# Mutating a minibinder against a Nonomuraea methyltransferase

The target was a class I SAM-dependent methyltransferase from Nonomuraea, possibly one domain of it.

Target sequence: LALHYVDDLDAVLAACRHCLSPGGRLLITVVHPVITSHEAHQSTEQARTDWVVDDYFHPGTRQRDWLGNTVTWHHRTIEDYVTALARAQFAITALRECPPRPDRFNGDMAALARRQRVPLFLLLAGSRA

Starting binder: QAVSKFGGIILLAMKTKEGKQLILLIQTDDEEDIEEILEDQKEFLDEEEFEQAKEMIKEIKLN

Predicted structure:
């Protein structure tokens, strides 16, 4: 039940701003919108010929059935995240789409190549004015 | 310093060396990704902040 309310980004950001003094910083990392947009499960850990992005500009609840369970998440565009930070009165100081770090792969070039095909994470840095 | 977990969101609040507050907010559906996520955040953290974040995440995983 609580997982459904985790998708209220404006409320979360307003609480964060309230807890920070001027000059305080916020670092956010989320699953990248390229990953969250399509409801069908698509593994990033296997060799693939493509990754499907669909309904990208339709933000909101996504779900799929996986092994008899419903998996639910909330899709937002990059612009939605940036706008939400601005609405919460954060100055955005950096944005990163987090390419894979080669040194984490211990020479496994096939795994690195799979991870280089699509971004998995979006990082936004902000400061409170 | 405070730690909070709500559904798929991890929120870490801490104070920097300069006395300014820092909040890390991490949303992921796979806890195995948290170390990679922290490495991406590391360029924005000093060494003490990074080590503190790692310890706070470790405590969350135990609860």
């Amino acid at each position: 039940l609580a997982l459904h309310y985790v998708d209220d980004l404006d409320a979360v950001l307003a609480a964060c701003r309230h807890c920070l003094s001027p000059g305080g910083r916020l670092l956010i990392t989320v699953v990248h919108p390229v990953i969250t947009s399509h409801e069908a499960h698509q593994s990033t850990e296997q060799a693939r010929t493509d990754w499907v992005v669909d309904d990208y500009f339709h933000p909101g609840t996504r779900q799929r059935d996986w092994l008899g369970n419903t998996v639910t998440w909330h899709h937002r565009t990059i612009e939605d995240y940036v706008t939400a930070l601005a609405r919460a009165q954060f100055a955005i100081t950096a944005l990163r789409e987090c390419p894979p770090r080669p040194d984490r792969f211990n020479g496994d070039m096939a795994a690195l190549a799979r991870r280089q095909r699509v971004p998995l994470f979006l990082l936004l840095a902000g400061s409170r004015a | 310093q405070a730690v909070s977990k709500f559904g798929g969101i991890i929120l870490l609040a801490m104070k920097t060396k300069e006395g300014k507050q820092l909040i890390l907010l991490i949303q992921t559906d796979d806890e195995e990704d948290i170390e990679e996520i922290l490495e991406d955040q590391k360029e924005f953290l000093d060494e003490e902040e990074f080590e503190q974040a790692k310890e706070m995440i470790k405590e969350i995983k135990l609860n």

All structures and binding effects described here were computed, not measured.

## Design 1

The binder received p.Phe6Tyr, p.Lys20Gln, p.Glu36Phe and p.Asp40Glu. Its Phe6 and Lys20 had no stable partners. In its first helix, Glu36 lay against target Arg104 and Phe121 and formed a salt bridge with Arg115, while Asp40 touched target Cys98 and paired with Arg101.

The calculation strongly disfavored this combination. Tyr6 and Gln20 reached target Leu1 and Gly23, and Glu40 kept the aspartate's partners. Phe36 added target Arg101 but lost the Arg115 bridge, plausibly a poor trade in such a positive patch. Binder Gln21 also lost a hydrogen bond to target Ser21.

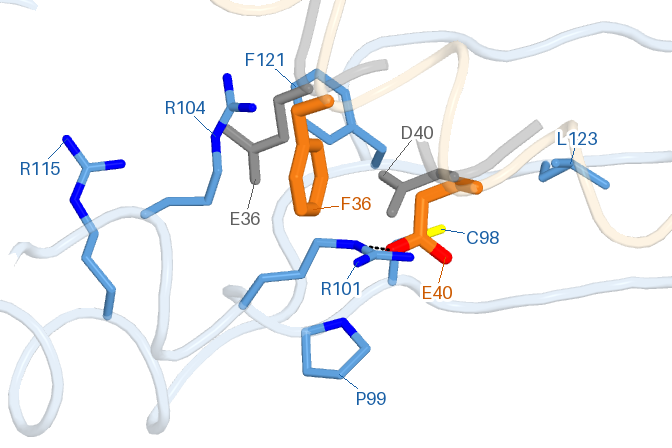
Mutations p.Glu36Phe and p.Asp40Glu near target Arg101, Arg104, Arg115 and Phe121, with old side chains gray, new ones orange and target residues blue. These views use one predicted model apiece and draw its polar contacts as dashes; the discussion ignores those that don't recur across predictions.

## Design 2

This design paired p.Ile23Thr with p.Asp40Pro, again replacing the partner of target Arg101. Binder Ile23, in the third strand, shared backbone hydrogen bonds with target Arg25 and Leu27 and nestled among Cys16, Leu20 and Leu26.

The pair was expected to reduce affinity sharply. Thr23 kept the backbone bonds but lost target Cys16. Pro40 touched target Thr29, Cys98 and Phe121, and binder Glu39 took over the Arg101 bridge. A polar group in a hydrophobic patch and a proline in a helix could each have been costly.

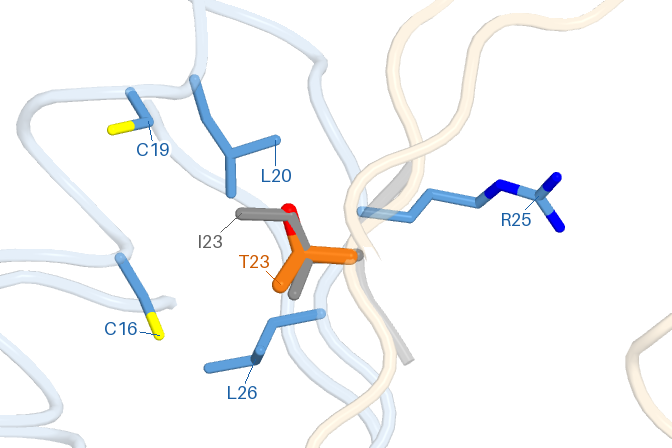
Mutation p.Ile23Thr beside target Cys16, Leu20 and Leu26.

## Design 3

Next came p.Gln27Thr and p.Glu43Val. Binder Gln27 touched target Val30 and bonded through its backbone to Thr29 and Val31; helical Glu43 formed a salt bridge with target Arg96.

The change was computed to be unfavorable. Thr27 gained a hydrogen bond to the target's Thr29 backbone but lost Val31, and Val43 only grazed Arg96. Shorter strand pairing or the missing charge may explain the result.

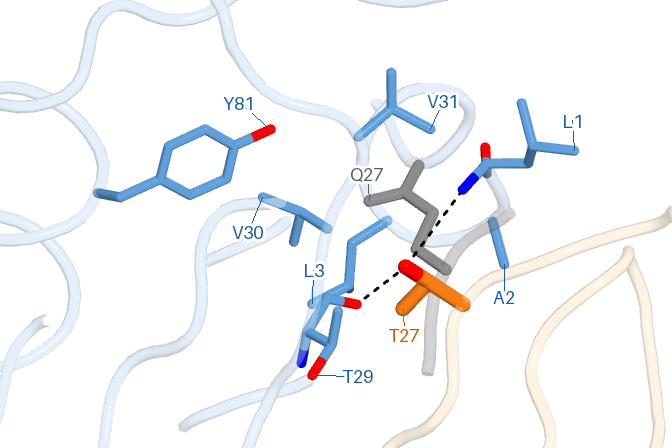
Mutation p.Gln27Thr beside target Thr29, Val30 and Val31.

## Design 4

Strand mutations p.Leu22Trp, p.Leu24Met and p.Ile26Met accompanied helical p.Phe44Gln. Both leucines touched target Leu27, Leu22 also met Arg25, and Ile26 brushed Thr29. Binder Phe44 sat among target Leu27, Ala94, Arg96, Leu123 and Ala125.

A large reduction in affinity was expected. Gln44 retained only a backbone hydrogen bond to target Arg25, Trp22 left Leu27, and both methionines made marginal contact. Uncovering the hydrophobic face of the target's sheet was the likely cost.

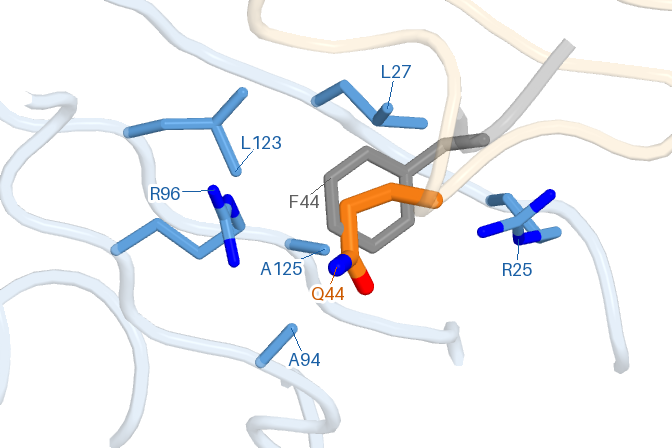
Mutation p.Phe44Gln among target Leu27, Ala94, Arg96, Leu123 and Ala125.

## Design 5

The mutations were p.Gln21Tyr, p.Ile23Tyr, p.Asp40Glu and p.Glu49Tyr. Binder Gln21 hydrogen-bonded to target Cys19, Ser21 and Arg25, next to Ile23's hydrophobic patch. Asp40 paired with target Arg101, and Glu49, in the second helix, with Arg25.

This set was computed to be highly unfavorable. The binder could not be placed reliably, so its new contacts were unknown. The strand tyrosines may have been too bulky.

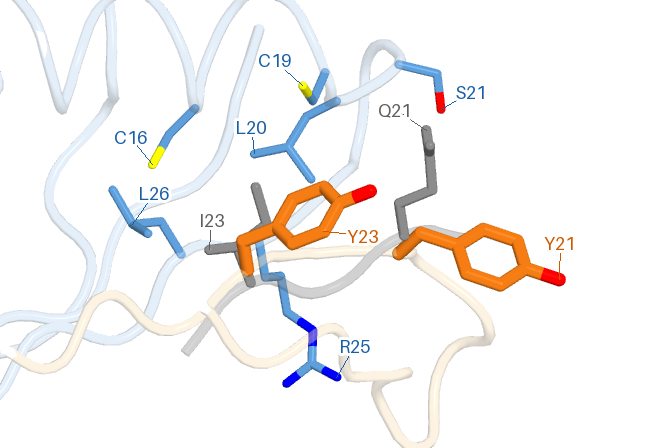
Mutations p.Ile23Tyr and p.Gln21Tyr near target Cys16, Leu20 and Ser21, with the variant overlaid on the earlier design's pose.

## Design 6

Neighbors in the first helix changed through p.Asp40Asn and p.Gln41Phe. Asp40 had contacted target Cys98 and Arg101; Gln41 had touched target Leu27 and Leu123 and hydrogen-bonded to Thr29.

The calculation favored the pair, and it became the working design. Asn40 kept target Cys98 without the salt bridge, while Phe41 spread across target Leu27, Ile28, Thr29 and Leu123. Burying a ring on this largely nonpolar surface probably outweighed the lost polar bonds, although neither mutation was tried alone.

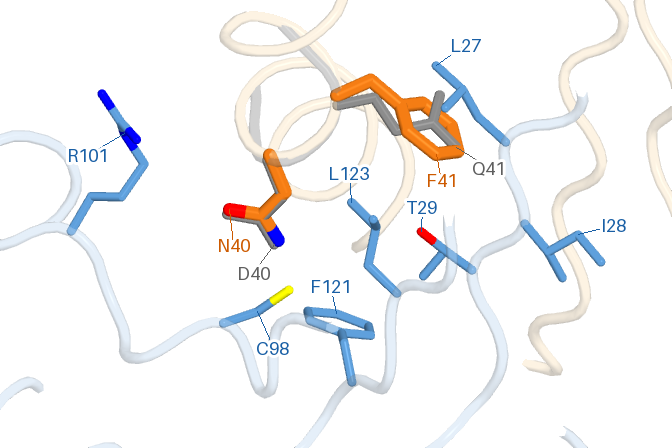
Mutations p.Gln41Phe and p.Asp40Asn near target Leu27, Thr29, Cys98, Arg101 and Leu123.

## Design 7

Onto that background went p.Ile9Leu and p.Ile37Thr. Binder Ile9, in the second strand, touched target Val6, and helical Ile37 rested on target Thr29 and Phe121.

Together they were expected to reduce affinity. Leu9 still met Val6, and binder Leu25 gained target Cys16 and Leu26, but Thr37 lost Phe121. That aromatic ring probably suited a larger, nonpolar neighbor.

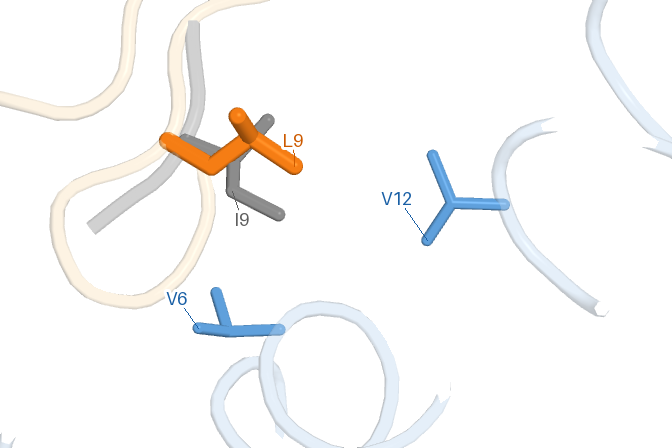
Mutation p.Ile9Leu beside target Val6 and Val12.

## Design 8

Here p.Phe6Leu joined p.Asp33Val. Binder Phe6, in the first strand, skimmed target Thr72, while Asp33, in the first helix, touched target Phe121.

The calculation disfavored this design. Leu6 had no lasting partner and Val33 still met Phe121, so the contacts offered little explanation.

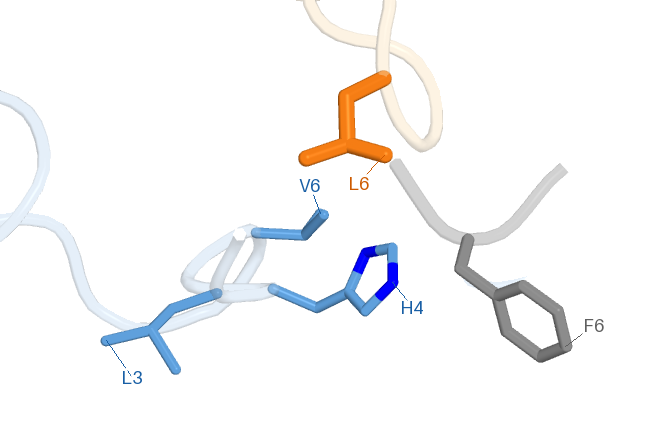
Mutation p.Phe6Leu near target Leu3, His4 and Val6, with the old binder overlaid on the new pose.

## Design 9

This design combined p.Leu11Val, p.Asp29Leu, p.Ile37Val and p.Phe44Ala. Binder Leu11 and loop residue Asp29 grazed target Cys16 and Trp73, respectively. Ile37 met target Thr29 and Phe121, and Phe44 covered the patch around target Leu123.

The outcome was computed to be very unfavorable. Val11 lost contact, Val37 kept its partners, and Leu29 gained target Val31, Trp66 and Trp73. Ala44, however, only brushed target Arg25 and Leu27. The new loop contacts apparently could not offset the vacated patch.

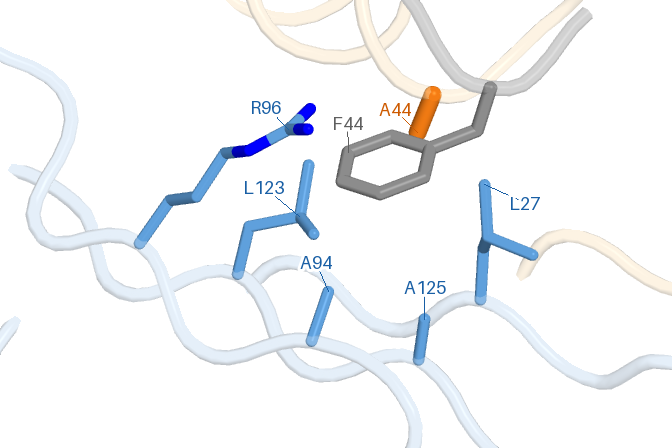
Mutation p.Phe44Ala among target Leu27, Ala94, Arg96, Leu123 and Ala125.

## Design 10

The mutations were p.Gln21Glu, p.Leu22Val, p.Gln52Met and p.Leu62Ala. Binder Gln21 contacted target Cys19, Leu20, Ser21 and Arg25, and Leu22 lay against target Arg25 and Leu27. Gln52 and Leu62, in the second helix, had no persistent target contact.

The set was expected to enhance affinity and became the working design. Glu21 kept the hydrogen bonds to Ser21 and Arg25 but released Cys19 and Leu20. Val22 retained both partners, while Met52 and Ala62 stayed off the interface. The contacts did not explain the gain, though valine's preference for strands may have helped.

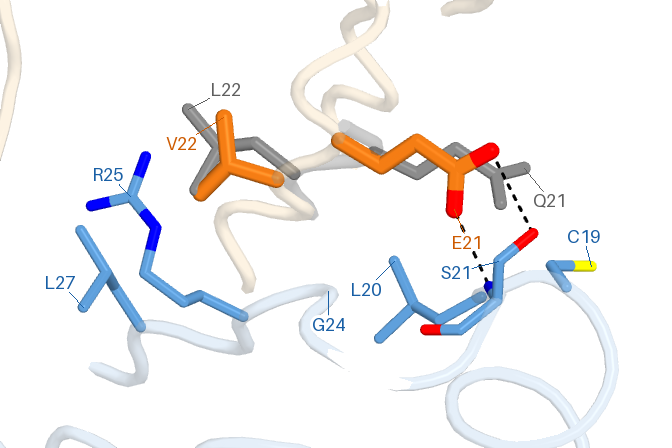
Mutations p.Gln21Glu and p.Leu22Val near target Ser21, Arg25 and Leu27.

## Design 11

The binder next took p.Phe6Met, p.Leu11Ile, p.Leu25Phe and p.Glu49Tyr. Its Phe6 and Leu11 made little or no contact. Leu25 touched target Ile28 and bonded through its backbone to Leu27 and Thr29, and Glu49 paired with target Arg25.

These mutations were disfavored by the calculation. Phe25 kept its contacts and added target Val12, but Met6, Ile11 and Tyr49 had no stable partners. The broken Arg25 salt bridge was a plausible cause.

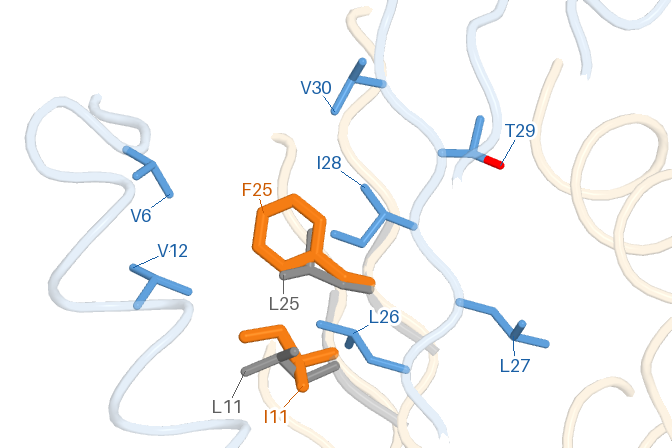
Mutations p.Leu25Phe and p.Leu11Ile near target Val6, Val12 and Ile28.

## Design 12

Two hydrophobic residues changed through p.Leu25Asp and p.Phe41Trp. Binder Leu25 lay against target Ile28, and Phe41 spanned target Leu27, Ile28, Thr29 and Leu123.

Affinity was expected to fall steeply. Asp25 kept the leucine's contacts, but put a charge in nonpolar surroundings. Trp41 hydrogen-bonded to Thr29 while losing Ile28 and Leu123, suggesting an awkward fit. Binder Gln27 also lost its backbone bond to target Val31.

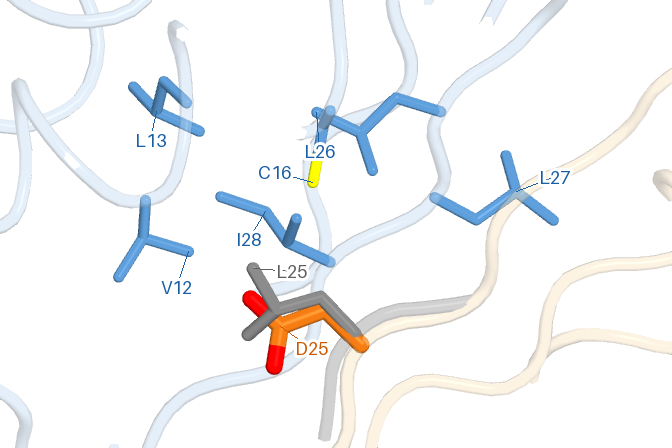
Mutation p.Leu25Asp near target Val12, Cys16, Leu26 and Ile28.

## Design 13

This design carried p.Glu21Tyr, p.Glu35Arg, p.Glu43Phe and p.Phe44Leu. Binder Glu21 bonded to target Ser21 and Arg25, Glu35 brushed Arg104, Glu43 paired with Arg96, and Phe44 covered the adjoining hydrophobic patch.

The calculation heavily disfavored it and yielded no trustworthy binding arrangement. No cause could be isolated, although design 5, which also lacked a reliable pose, shared Tyr21.

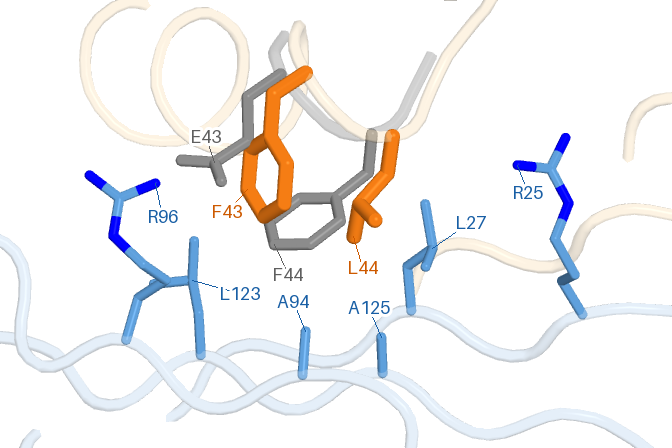
Mutations p.Phe44Leu and p.Glu43Phe near target Leu27, Arg96 and Leu123.

## Design 14

The first helix received p.Glu36Lys and p.Phe44Asp. Glu36 had contacted target Arg104, Arg115 and Phe121; Phe44 had sat between target Leu27 and Arg96.

The pair was computed to be strongly unfavorable. Lys36 lost all steady contact, perhaps repelled by the arginines. Asp44 formed a salt bridge with target Arg96 but gave up Ala94, Leu123 and Ala125, suggesting that charge pairing was a poor substitute for the ring.

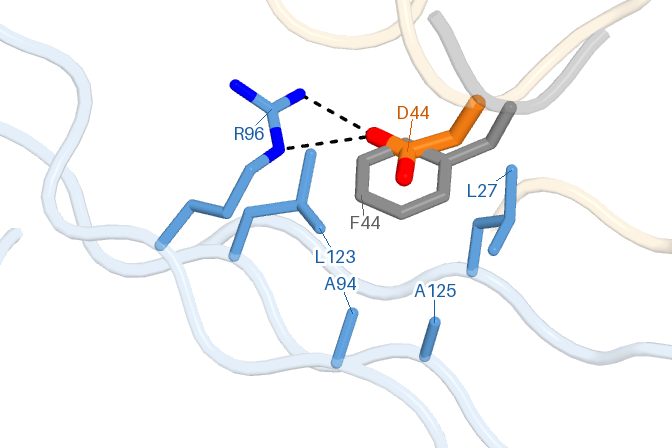
Mutation p.Phe44Asp among target Leu27, Ala94, Arg96, Leu123 and Ala125.

## Design 15

Aromatic residues entered through p.Gly7Phe and p.Ile37Trp. Binder Gly7, in a loop, made a backbone hydrogen bond to target Tyr5, and Ile37 touched target Thr29 and Phe121.

A marked loss of affinity was expected. Phe7 met target Val6 but lost the Tyr5 bond, while Trp37 found no additional partners. The loop may have needed glycine's flexibility, or tryptophan may have crowded the helix.

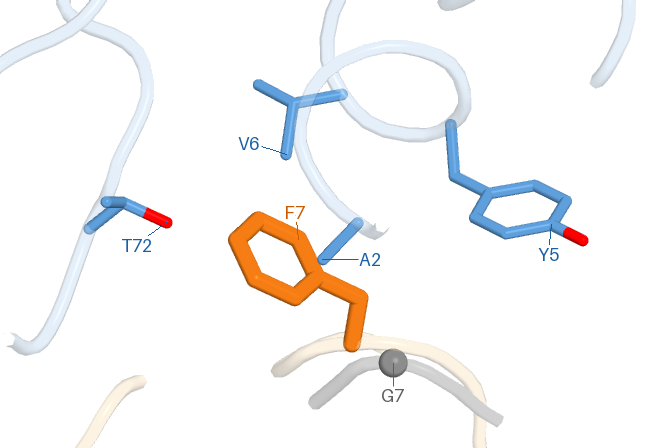
Mutation p.Gly7Phe near target Tyr5 and Val6.

## Design 16

This design joined p.Asp29Ser to p.Glu49Lys. Binder Asp29 made glancing contact with target Val31, and Glu49 formed the salt bridge with target Arg25.

The result was computed to be unfavorable. Ser29 remained peripheral, whereas Lys49 placed a positive charge near Arg25. Exchanging attraction for repulsion was the likelier cause.

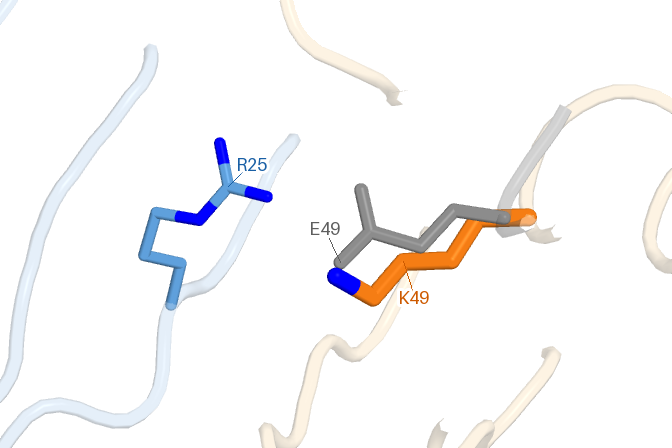
Mutation p.Glu49Lys beside target Arg25.

## Design 17

The mutations were p.Phe6Ile, p.Leu24Phe, p.Leu25Val and p.Leu45Gln. Binder Phe6 had no regular partner, Leu24 and loop residue Leu45 both touched target Leu27, and Leu25 met target Ile28.

This combination was strongly disfavored by the calculation. Ile6 gained target Val6, and Phe24 and Val25 kept their predecessors' contacts. Gln45 left Leu27 and merely skimmed target Arg25, again suggesting that Leu27 needed hydrophobic cover.

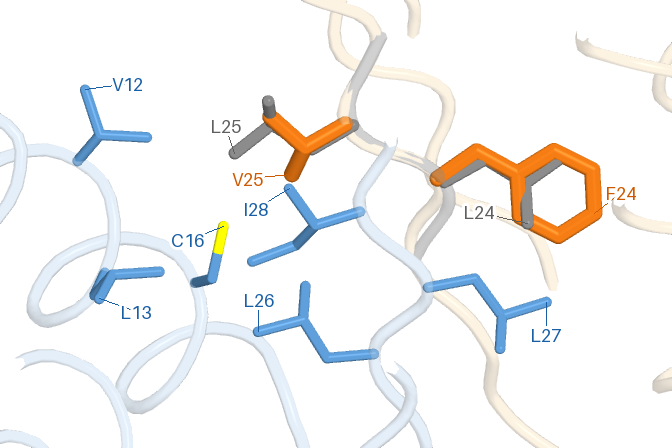
Mutations p.Leu25Val and p.Leu24Phe near target Leu26, Leu27 and Ile28.

## Design 18

Here the binder took p.Leu11Val, p.Glu21Asp, p.Glu35Ile and p.Glu49Lys. Its Leu11 and Glu35 grazed target Cys16 and Arg104, respectively. Glu21 bonded to target Ser21 and Arg25, and Glu49 paired with Arg25.

The set was expected to reduce affinity greatly. Asp21 kept its hydrogen bonds and added target Leu20, Val11 lost contact, Ile35 stayed marginal, and Lys49 lost the bridge. Binder Val22, Gln27 and Glu36 also shed contacts, so a broader loosening may have compounded the charge reversal.

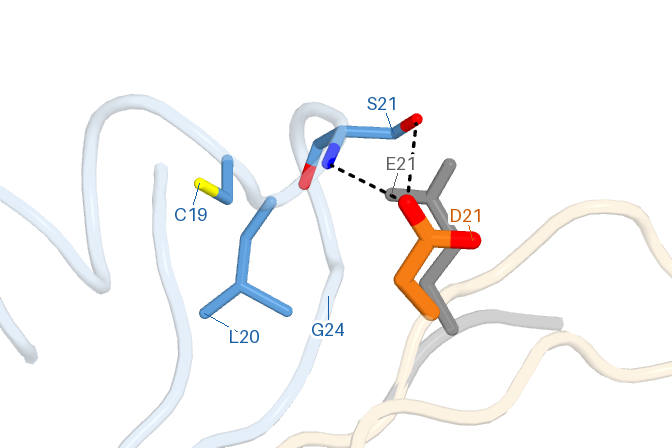
Mutation p.Glu21Asp beside target Cys19, Leu20 and Ser21.

## Design 19

Side chains were shortened by p.Leu11Val, p.Glu36Ala, p.Phe41Ala and p.Glu43Ala. Binder Leu11 brushed target Cys16, Glu36 and Glu43 paired with target Arg115 and Arg96, and Phe41 covered the target's sheet around Leu27.

The design was computed to be unfavorable. Val11 still brushed Cys16, but the alanines made faint contact or none, removing both salt bridges and the ring's packing. A new bridge between binder Glu32 and target Arg104 may have softened the loss.

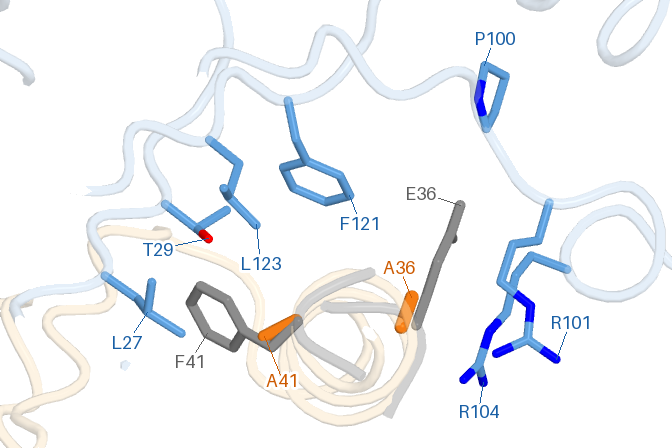
Mutations p.Glu36Ala and p.Phe41Ala near target Leu27, Arg104, Phe121 and Leu123.

## The best design and what the target favors

Design 10 was the best overall, with a confidently predicted interface, and the calculation favored it over the start by a wide margin. It carried p.Gln21Glu, p.Leu22Val, p.Asp40Asn, p.Gln41Phe, p.Gln52Met and p.Leu62Ala.

Final binder: QAVSKFGGIILLAMKTKEGKEVILLIQTDDEEDIEEILENFKEFLDEEEFEMAKEMIKEIKAN

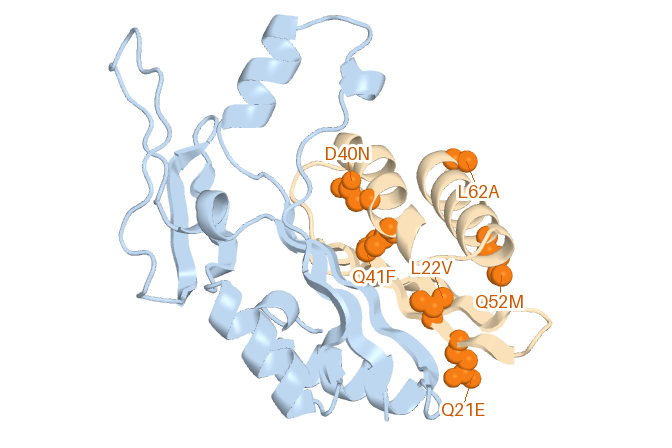
The final complex, with the target pale blue, the binder pale orange and side chains that differ from the start as orange spheres.

Because mutations always came in groups, single-position preferences remain inferences. The predictions favored a binder strand, residues 21 to 27, pairing with the target's backbone from Arg25 to Val31. Glu21 supplied hydrogen bonds to target Ser21, and aliphatic side chains at binder positions 22 to 25 met the nonpolar surface on both sides of the sheet. Nearby, binder Gly7 bonded to target Tyr5.

On the helical side, the predictions favored phenylalanines at binder positions 41 and 44 over target Leu27 and Leu123, supported by Ile37 and Leu45. Every design replacing Phe44 was strongly disfavored. Around this core, the predictions favored binder glutamates at 36, 43 and 49, facing target Arg115, Arg96 and Arg25, whereas the salt bridge at position 40 appeared dispensable.

The predictions argued against polar or smaller side chains in the hydrophobic core, tryptophan at binder positions 22, 37 or 41, tyrosine at 21 or 23, proline at 40, and lysine facing the target's arginines.